The surface this nanobody covers is helical, with hydrophobic side chains set among polar and charged ones. It belongs to the lysozyme inhibitor LprI-like N-terminal domain-containing protein of Vibrio vulnificus.

Target sequence: MVNKILILLIIIYPRISYSIDNPDSPDYIANFTELSERYENEINNSKVNNVEILNAYNEYMLFLDEELNKSFLILKKKMTSENFLKLQQSQRQWILYRDMEFKLIESNWTRNNFGSSYRLSQFSYKSSVIKNRVIQLYYYANNY

Starting nanobody: EVQLVESGGGLVQAGGSLRLSCVASGIRLSYGSMAWYRQPPGNERDWVATIYYERIKYADSVKGRFTVSRDNAKNTLYLQMNSLEPEDTATYYCWDLWEDIWGQGTLVTVSS

The predicted pose of the binder on its target:
């Protein structure tokens, strides 16, 4: 009775003990968050010239793009072929969303509207769009 | 149906240049992630370069000699290869990561 109830509770509540129940599985969210915070701290704590800030932002965006690809490929390995096709369809729609959001960001935050610091706002908003998708895909990957 | 077709391979002497093309049909190449890989004879497929949204990353072995570009109007990804060396001999493939589709490849042979 107790062992069967315990097994059912573990099965029913996988999220409560998922990292504990599968200690060999990576914590994708924790690993990503740690690295993402290092990049963001480099940008936010920079007291150096605009060239170094621009370089740090470009490296962060490259990191986010790489993590988006990694998270997608991890899900390819974990999902059934049928569900991976649905993920591909979702990703096509996300690309359309990303492209339109970037156009909005580029058109609204301009030198004329926000002065010489307009690029920092664009960088922050663009990076958030990609970072949020990476988090979402790593959430899915954590639950396998 | 989604298809990628590489072209532009051939025989070239060391120090020479080639430009490879990867033409897509059935999808737009626009801002998805794409990559170039190469497979030397008798070896595994090696990563060459990846183009992300607007950023490009190169393998160390090709950095400074190879350049990736994308022409969205022609739905084509390019690989410009300069200062070619015999070790660049391989079949070159393009890959659309999001669609998980490979081209059939184009052979590049660099003679000494």
């Amino acid at each position: 009775m107790v062992n069967k109830i315990l097994i059912l509770l573990i099965i029913i509540y996988p999220r409560i003990s998922y990292s504990i129940d599968n200690p060999d599985s990576p914590d994708y969210i924790a690993n990503f968050t740690e690295l993402s915070e290092r990049y963001e701290n480099e940008i936010n704590n920079s007291k150096v010239n605009n060239v170094e800030i621009l370089n740090a932002y470009n490296e962060y965006m490259l990191f986010l793009d790489e993590e988006l690809n990694k998270s997608f490929l991890i899900l390819k390995k974990k999902m059934t072929s049928e569900n991976f096709l649905k993920l591909q369809q979702s990703q096509r729609q996300w690309i359309l969303y990303r492209d339109m959001e970037f156009k909005l960001i580029e058109s609204n935050w301009t030198r004329n509207n926000f002065g010489s610091s307009y690029r920092l706002s664009q960088f922050s908003y663009k990076s958030s769009v990609i970072k949020n998708r990476v988090i979402q895909l790593y959430y899915y990957a954590n639950n396998y | 149906e989604v298809q990628l077709v590489e072209s532009g391979g051939g025989l070239v002497q060391a120090g020479g240049s080639l430009r490879l093309s990867c033409v897509a049909s059935g999808i737009r190449l626009s801002y998805g992630s794409m990559a170039w890989y190469r497979q030397p004879p008798g070896n595994e497929r090696d990563w060459v370069a990846t183009i992300y949204y607007e950023r490009i990353k190169y393998a160390d072995s090709v950095k400074g000699r190879f350049t990736v570009s994308r022409d969205n109007a022609k739905n084509t990804l390019y690989l410009q290869m300069n200062s070619l060396e015999p070790e660049d001999t391989a079949t070159y493939y393009c890959w659309d990561l999001w669609e998980d589709i490979w081209g059939q490849g184009t052979l590049v042979t660099v003679s000494s």

Every structure here, and every rise, fall or lack of change in binding, is computed rather than measured. Numbering runs sequentially along each chain and follows no antibody scheme. Substitutions are always in the nanobody, and each trial is compared with the parent sequence, the best design so far.

## Trial 1: Y31N, R55L, L97V, W98D

Y31 contacts target R98 and D99, and R55 pairs with target D65. In CDR3, L97 rests on target N69 and L73, and W98 sits among target L68, F72, Q91 and I95. Computed binding goes down sharply, leaving no reliable model of the complex. A carboxylate in the largely nonpolar site of W98 is a plausible cause, though not isolated here.

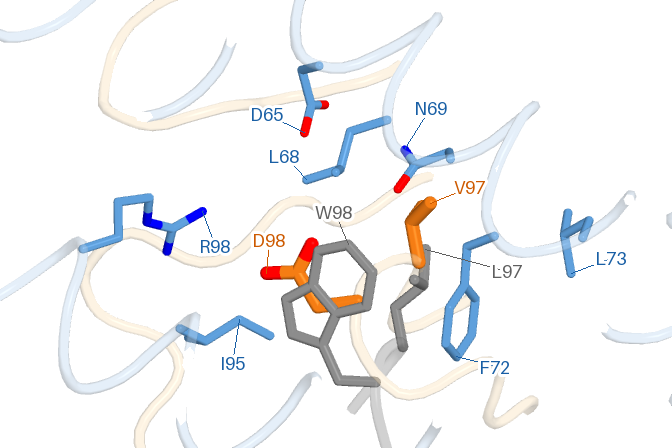
W98D and L97V, with old side chains gray, new ones orange and target residues, including F72, L73 and I95, blue. Here and below, any dashes link polar atoms that lie close in one sampled model; the text goes by what most predictions agree on, which may be fewer bonds.

## Trial 2: S33I, Y52H, R55G, D100N

S33 hydrogen-bonds to target N69, Y52 lies across target L62, D65, E66 and N69, and R55 and D100 form salt bridges with target D65 and K76. Computed binding falls steeply, and the nanobody cannot be placed with confidence. Several losses probably add up.

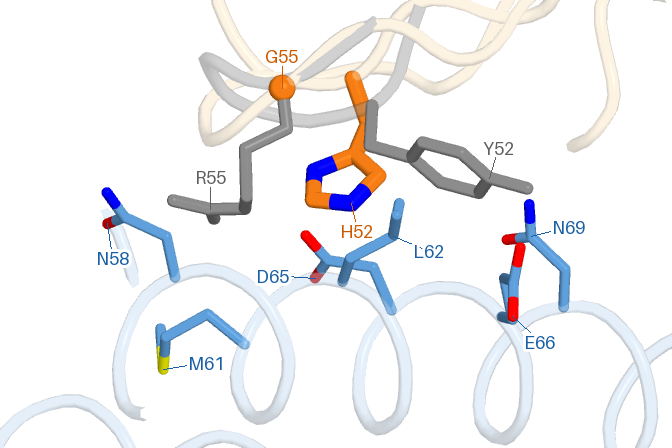
Y52H and R55G, overlaid on the parent pose near target L62, D65 and E66.

## Trial 3: Y52T, Y53E, R55Q, D100N

In CDR2, Y52 covers the patch around target L62, and Y53 leans on target R98 and F102. R55 and D100 supply their salt bridges. Computed binding goes far down, with no dependable pose. Giving up two rings and two charge pairs together is likely too costly.

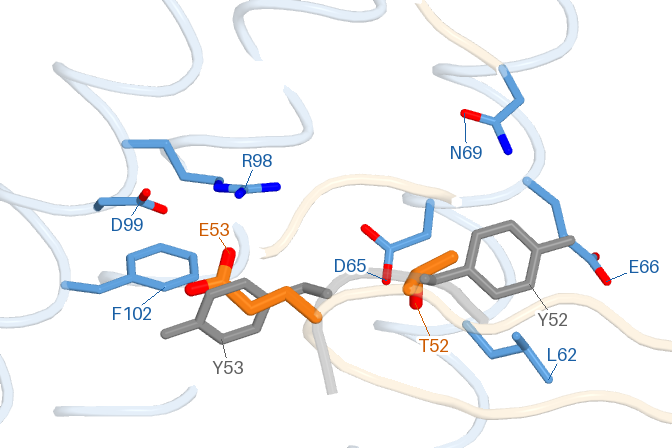
Y52T and Y53E, overlaid on the parent pose near target L62, R98 and F102.

## Trial 4: S33A

S33, in CDR1, makes a hydrogen bond to target N69. With alanine, computed binding drops sharply and the placement becomes uncertain. Only a hydroxyl is removed, which suggests that this bond helps locate the nanobody.

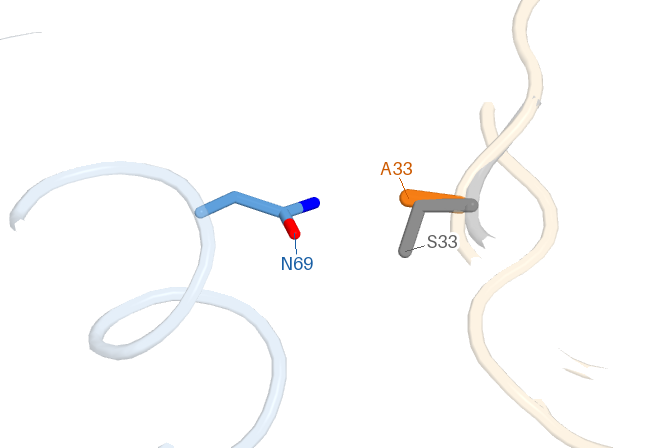
S33A, overlaid on the parent pose beside target N69.

## Trial 5: Y31F, G32S, Y52W, L97S

Y31 rests on target D99, G32 grazes target R98, and Y52 and L97 both contact target N69. The result is a large fall in computed binding. Crowding by tryptophan or lost leucine packing could contribute, but there is no trustworthy pose to inspect.

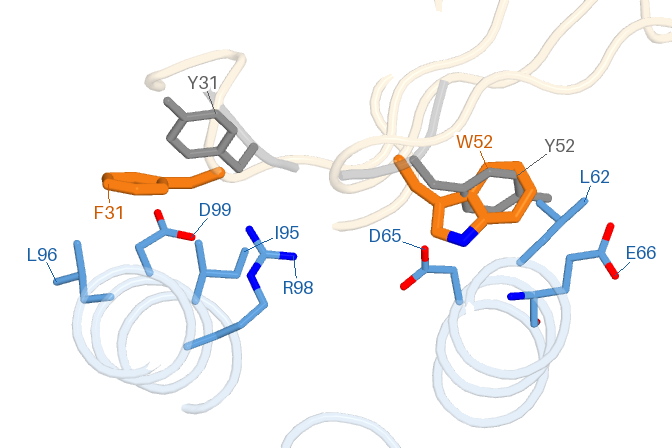
Y52W and Y31F, overlaid on the parent pose near target L62, E66 and D99.

## Trial 6: K57F

K57, in CDR2, forms a salt bridge with target E66. Down goes computed binding, by a wide margin, and no convincing pose remains. Phenylalanine cannot pair with a carboxylate, so the charge probably matters.

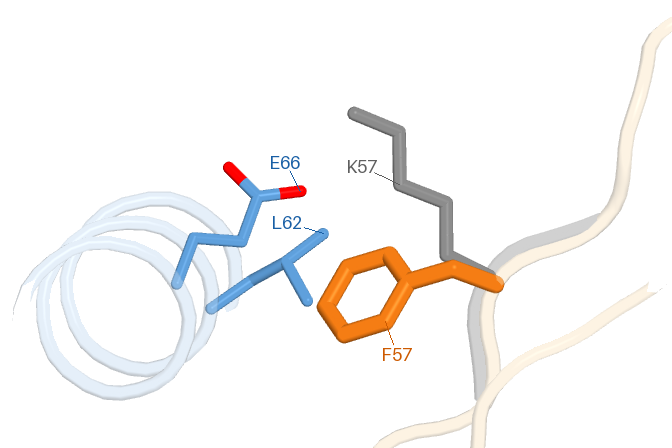
K57F, overlaid on the parent pose near target L62 and E66.

## Trial 7: Y31N

Y31 lies against target D99 and has a backbone hydrogen bond with target R98. Computed binding goes up, and Y31N enters the parent sequence. Asparagine keeps the backbone bond and adds a hydrogen bond to D99, whose carboxylate probably suits an amide better than a ring.

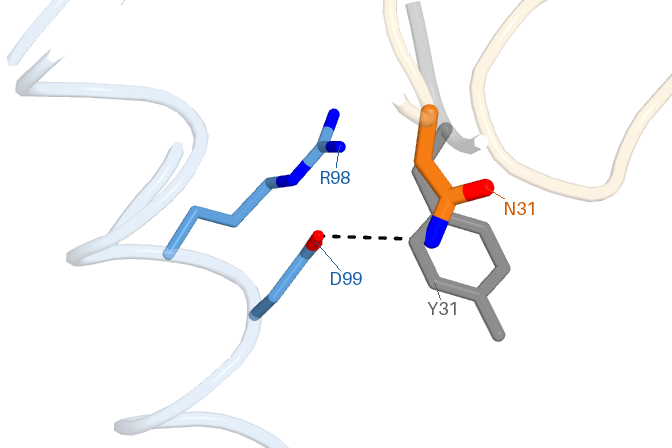
Y31N beside target R98 and D99.

## Trial 8: G32Y

G32 only brushes target I95 and R98. Tyrosine sends computed binding down. The ring does pack against I95, so the cost may lie in crowding or in losing glycine's backbone freedom.

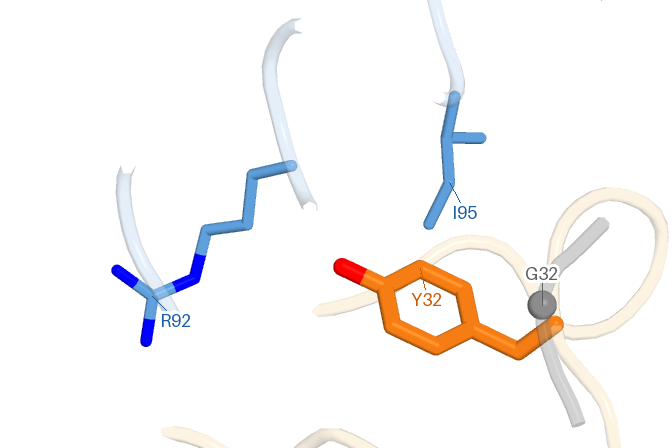
G32Y near target R92 and I95.

## Trial 9: L97I

L97 currently touches target N69, F72 and L73. Computed binding rises, and L97I is carried forward. I97 keeps N69 and L73, while the neighboring W98 trades packing on N69 for a hydrogen bond and reaches target W94. Nanobody Y52 loses its N69 contact. The branched side chain may help by repositioning CDR3.

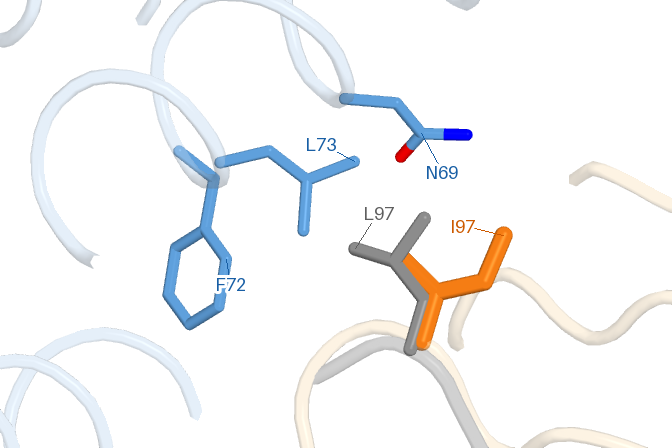
L97I against target N69, F72 and L73.

## Trial 10: E54R

E54 sits near the like charge of target E106. Reversing the charge takes computed binding down. R54 finds no lasting partner, and target N69 loses contact with nanobody I97 while regaining Y52. Opposite charge apparently does not guarantee a salt bridge.

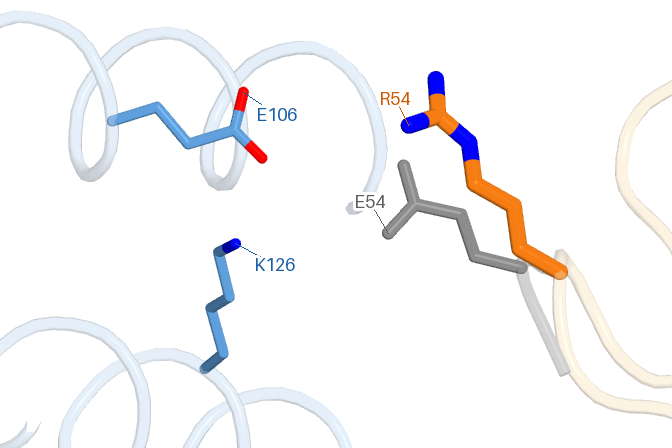
E54R near target E106 and K126.

## Trial 11: Y53F

Y53 packs against target R98 and F102. Computed binding holds about level, and the parent sequence keeps tyrosine. Phenylalanine makes the same contacts, so the hydroxyl seems dispensable.

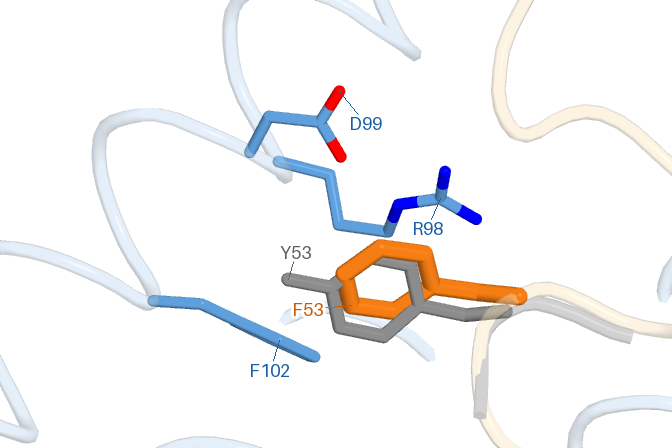
Y53F beside target R98, D99 and F102.

## Trial 12: Y53F, E54R, R55L, W98Y

Y53 touches target R98 and F102, E54 lies near target E106, and R55 covers target M61 and L62 while pairing with D65. W98 occupies the site around target F72 and I95. Computed binding goes up, and all four join the parent sequence.

F53 adds contact with target D99, and R54 now forms a salt bridge with E106, despite target K126 nearby. L55 gives up the D65 bridge but keeps M61 and L62, natural partners for leucine. Y98 retains the hydrogen bonds to target N69 and Q88 and most of the packing, though not that with W94. Elsewhere, nanobody N31, Y52 and E99 gain packing. Since Y53F alone is neutral and E54R alone unfavorable, context appears to matter, and no single substitution can be credited.

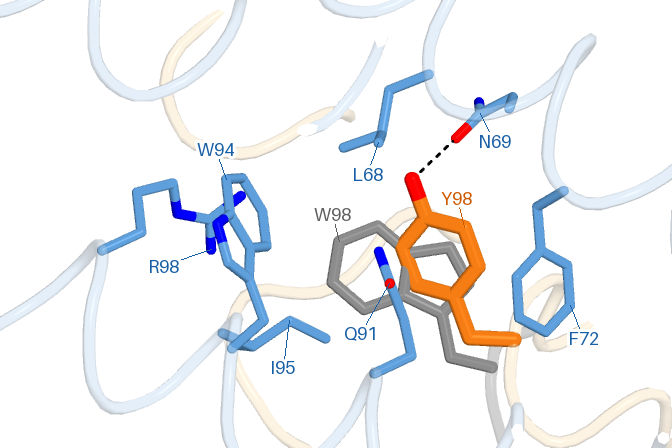
W98Y among target L68, N69, F72, Q91 and I95.

## Trial 13: N31K

N31 hydrogen-bonds to target D99 and, through the backbone, R98. With lysine, computed binding goes down. Both bonds disappear, K31 merely skims the surface, and nanobody Y52 and E99 lose some packing. A short amide probably fits where a long cation does not.

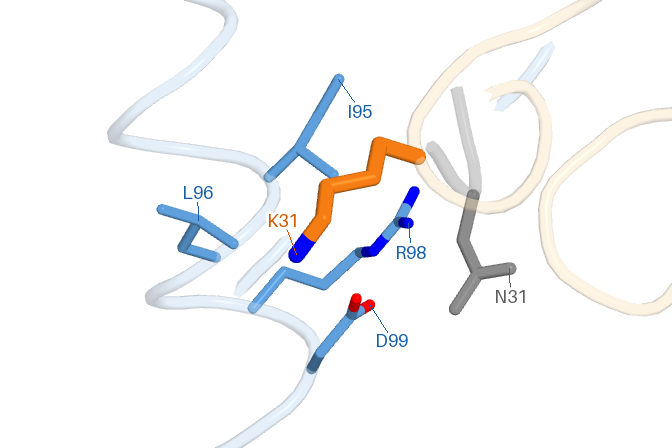
N31K near target I95, R98 and D99.

## Trial 14: G32F

G32 makes glancing contact with target I95 and R98. Computed binding drops a long way. F32 packs against I95, but nanobody N31 and F53 lose their hold on target D99. The ring seems to disturb its neighbors more than it contributes.

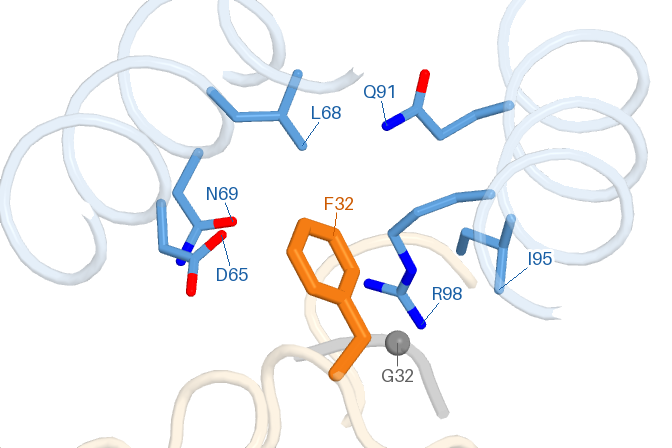
G32F near target N69, I95 and R98.

## Trial 15: G32Q, F53Y, W95Y, D100Y

G32 grazes target I95, F53 contacts target R98, D99 and F102, and W95 rests on target L73. D100 pairs with target K76 and touches F84. There is a steep decline in computed binding. Q32 adds little, Y53 loses D99, Y95 hardly reaches L73, and Y100 touches K76 without a salt bridge. The cost is probably shared.

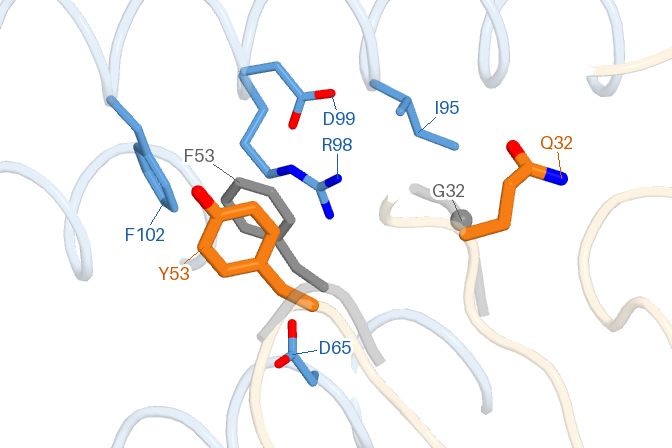
F53Y and G32Q near target I95, R98, D99 and F102.

## Trial 16: N31L, G32D, T50M, Y98W

N31 bonds to target R98 and D99, G32 and T50 lightly touch target I95 and N69 respectively, and Y98 fills the site by target F72. Computed binding goes down heavily, and the pose shifts. D32 gains a salt bridge to R98 and W98 preserves the tyrosine's contacts, but L31 and M50 have no stable partners, and nanobody Y52 leaves target L62 and D65. These losses likely outweigh the new bridge.

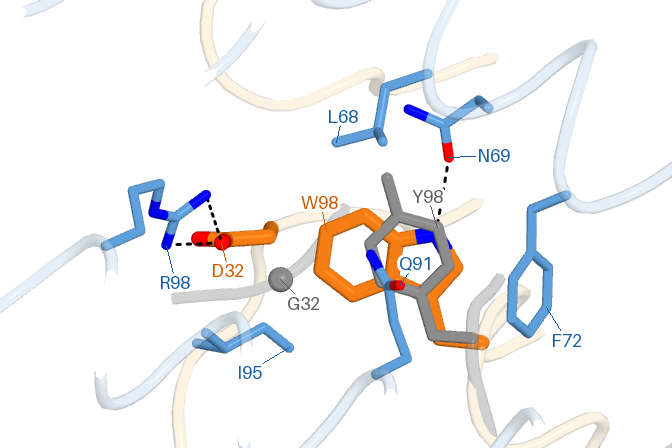
Y98W and G32D near target N69, F72, I95 and R98.

## Trial 17: I27M, S33M, K57V, Y98R

I27 just reaches target R92, S33 and Y98 hydrogen-bond to target N69, and K57 pairs with target E66. Computed binding falls far, and no pose can be trusted. This agrees with the single substitutions at 33 and 57, although the four effects cannot be separated.

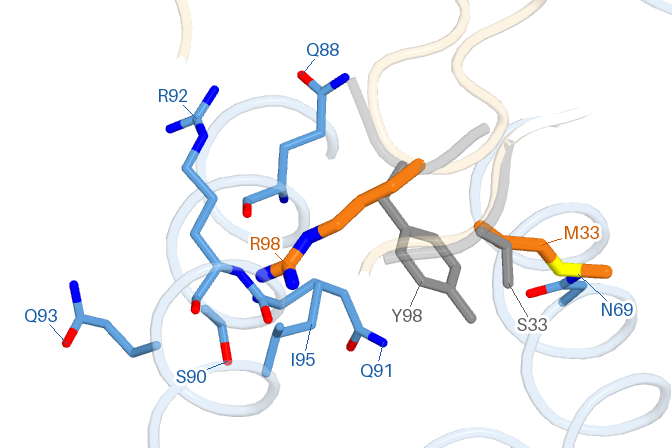
Y98R and S33M, overlaid on the parent pose near target N69, Q91 and I95.

## The resulting design

The best design comes from trial 12 and carries Y31N, Y53F, E54R, R55L, L97I and W98Y. Its computed binding is far above that of the start, and its interface is predicted with confidence.

Final nanobody: EVQLVESGGGLVQAGGSLRLSCVASGIRLSNGSMAWYRQPPGNERDWVATIYFRLIKYADSVKGRFTVSRDNAKNTLYLQMNSLEPEDTATYYCWDIYEDIWGQGTLVTVSS

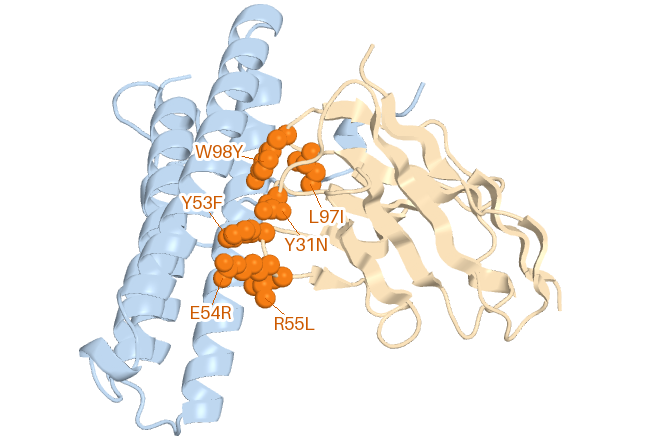
The final complex, with the target pale blue, the nanobody pale orange and side chains that differ from the start as orange spheres.

## What this target wants from a binder

In CDR1, the predictions favor small residues: asparagine at 31 to bond with target D99, glycine at 32, and serine at 33 for target N69.

In CDR2, they favor tyrosine at 52 across target L62, D65, E66 and N69, an aromatic ring at 53 against target R98 and F102, and lysine at 57 for target E66. Position 52 is varied only alongside others, and arginine at 54 and leucine at 55 are supported only in combination.

In CDR3, they favor isoleucine at 97 against target L73, and an aromatic residue at 98 that packs among target L68, F72 and I95 while hydrogen-bonding to N69. The best model also keeps W95 on target L73, and E99 and D100 paired with target R92 and K76, though none is tested alone.

The predictions argue against rings at 32, lysine at 31, and removing the hydroxyl at 33 or the charge at 57. Charged residues at 98 appear only in combinations whose computed binding goes far down.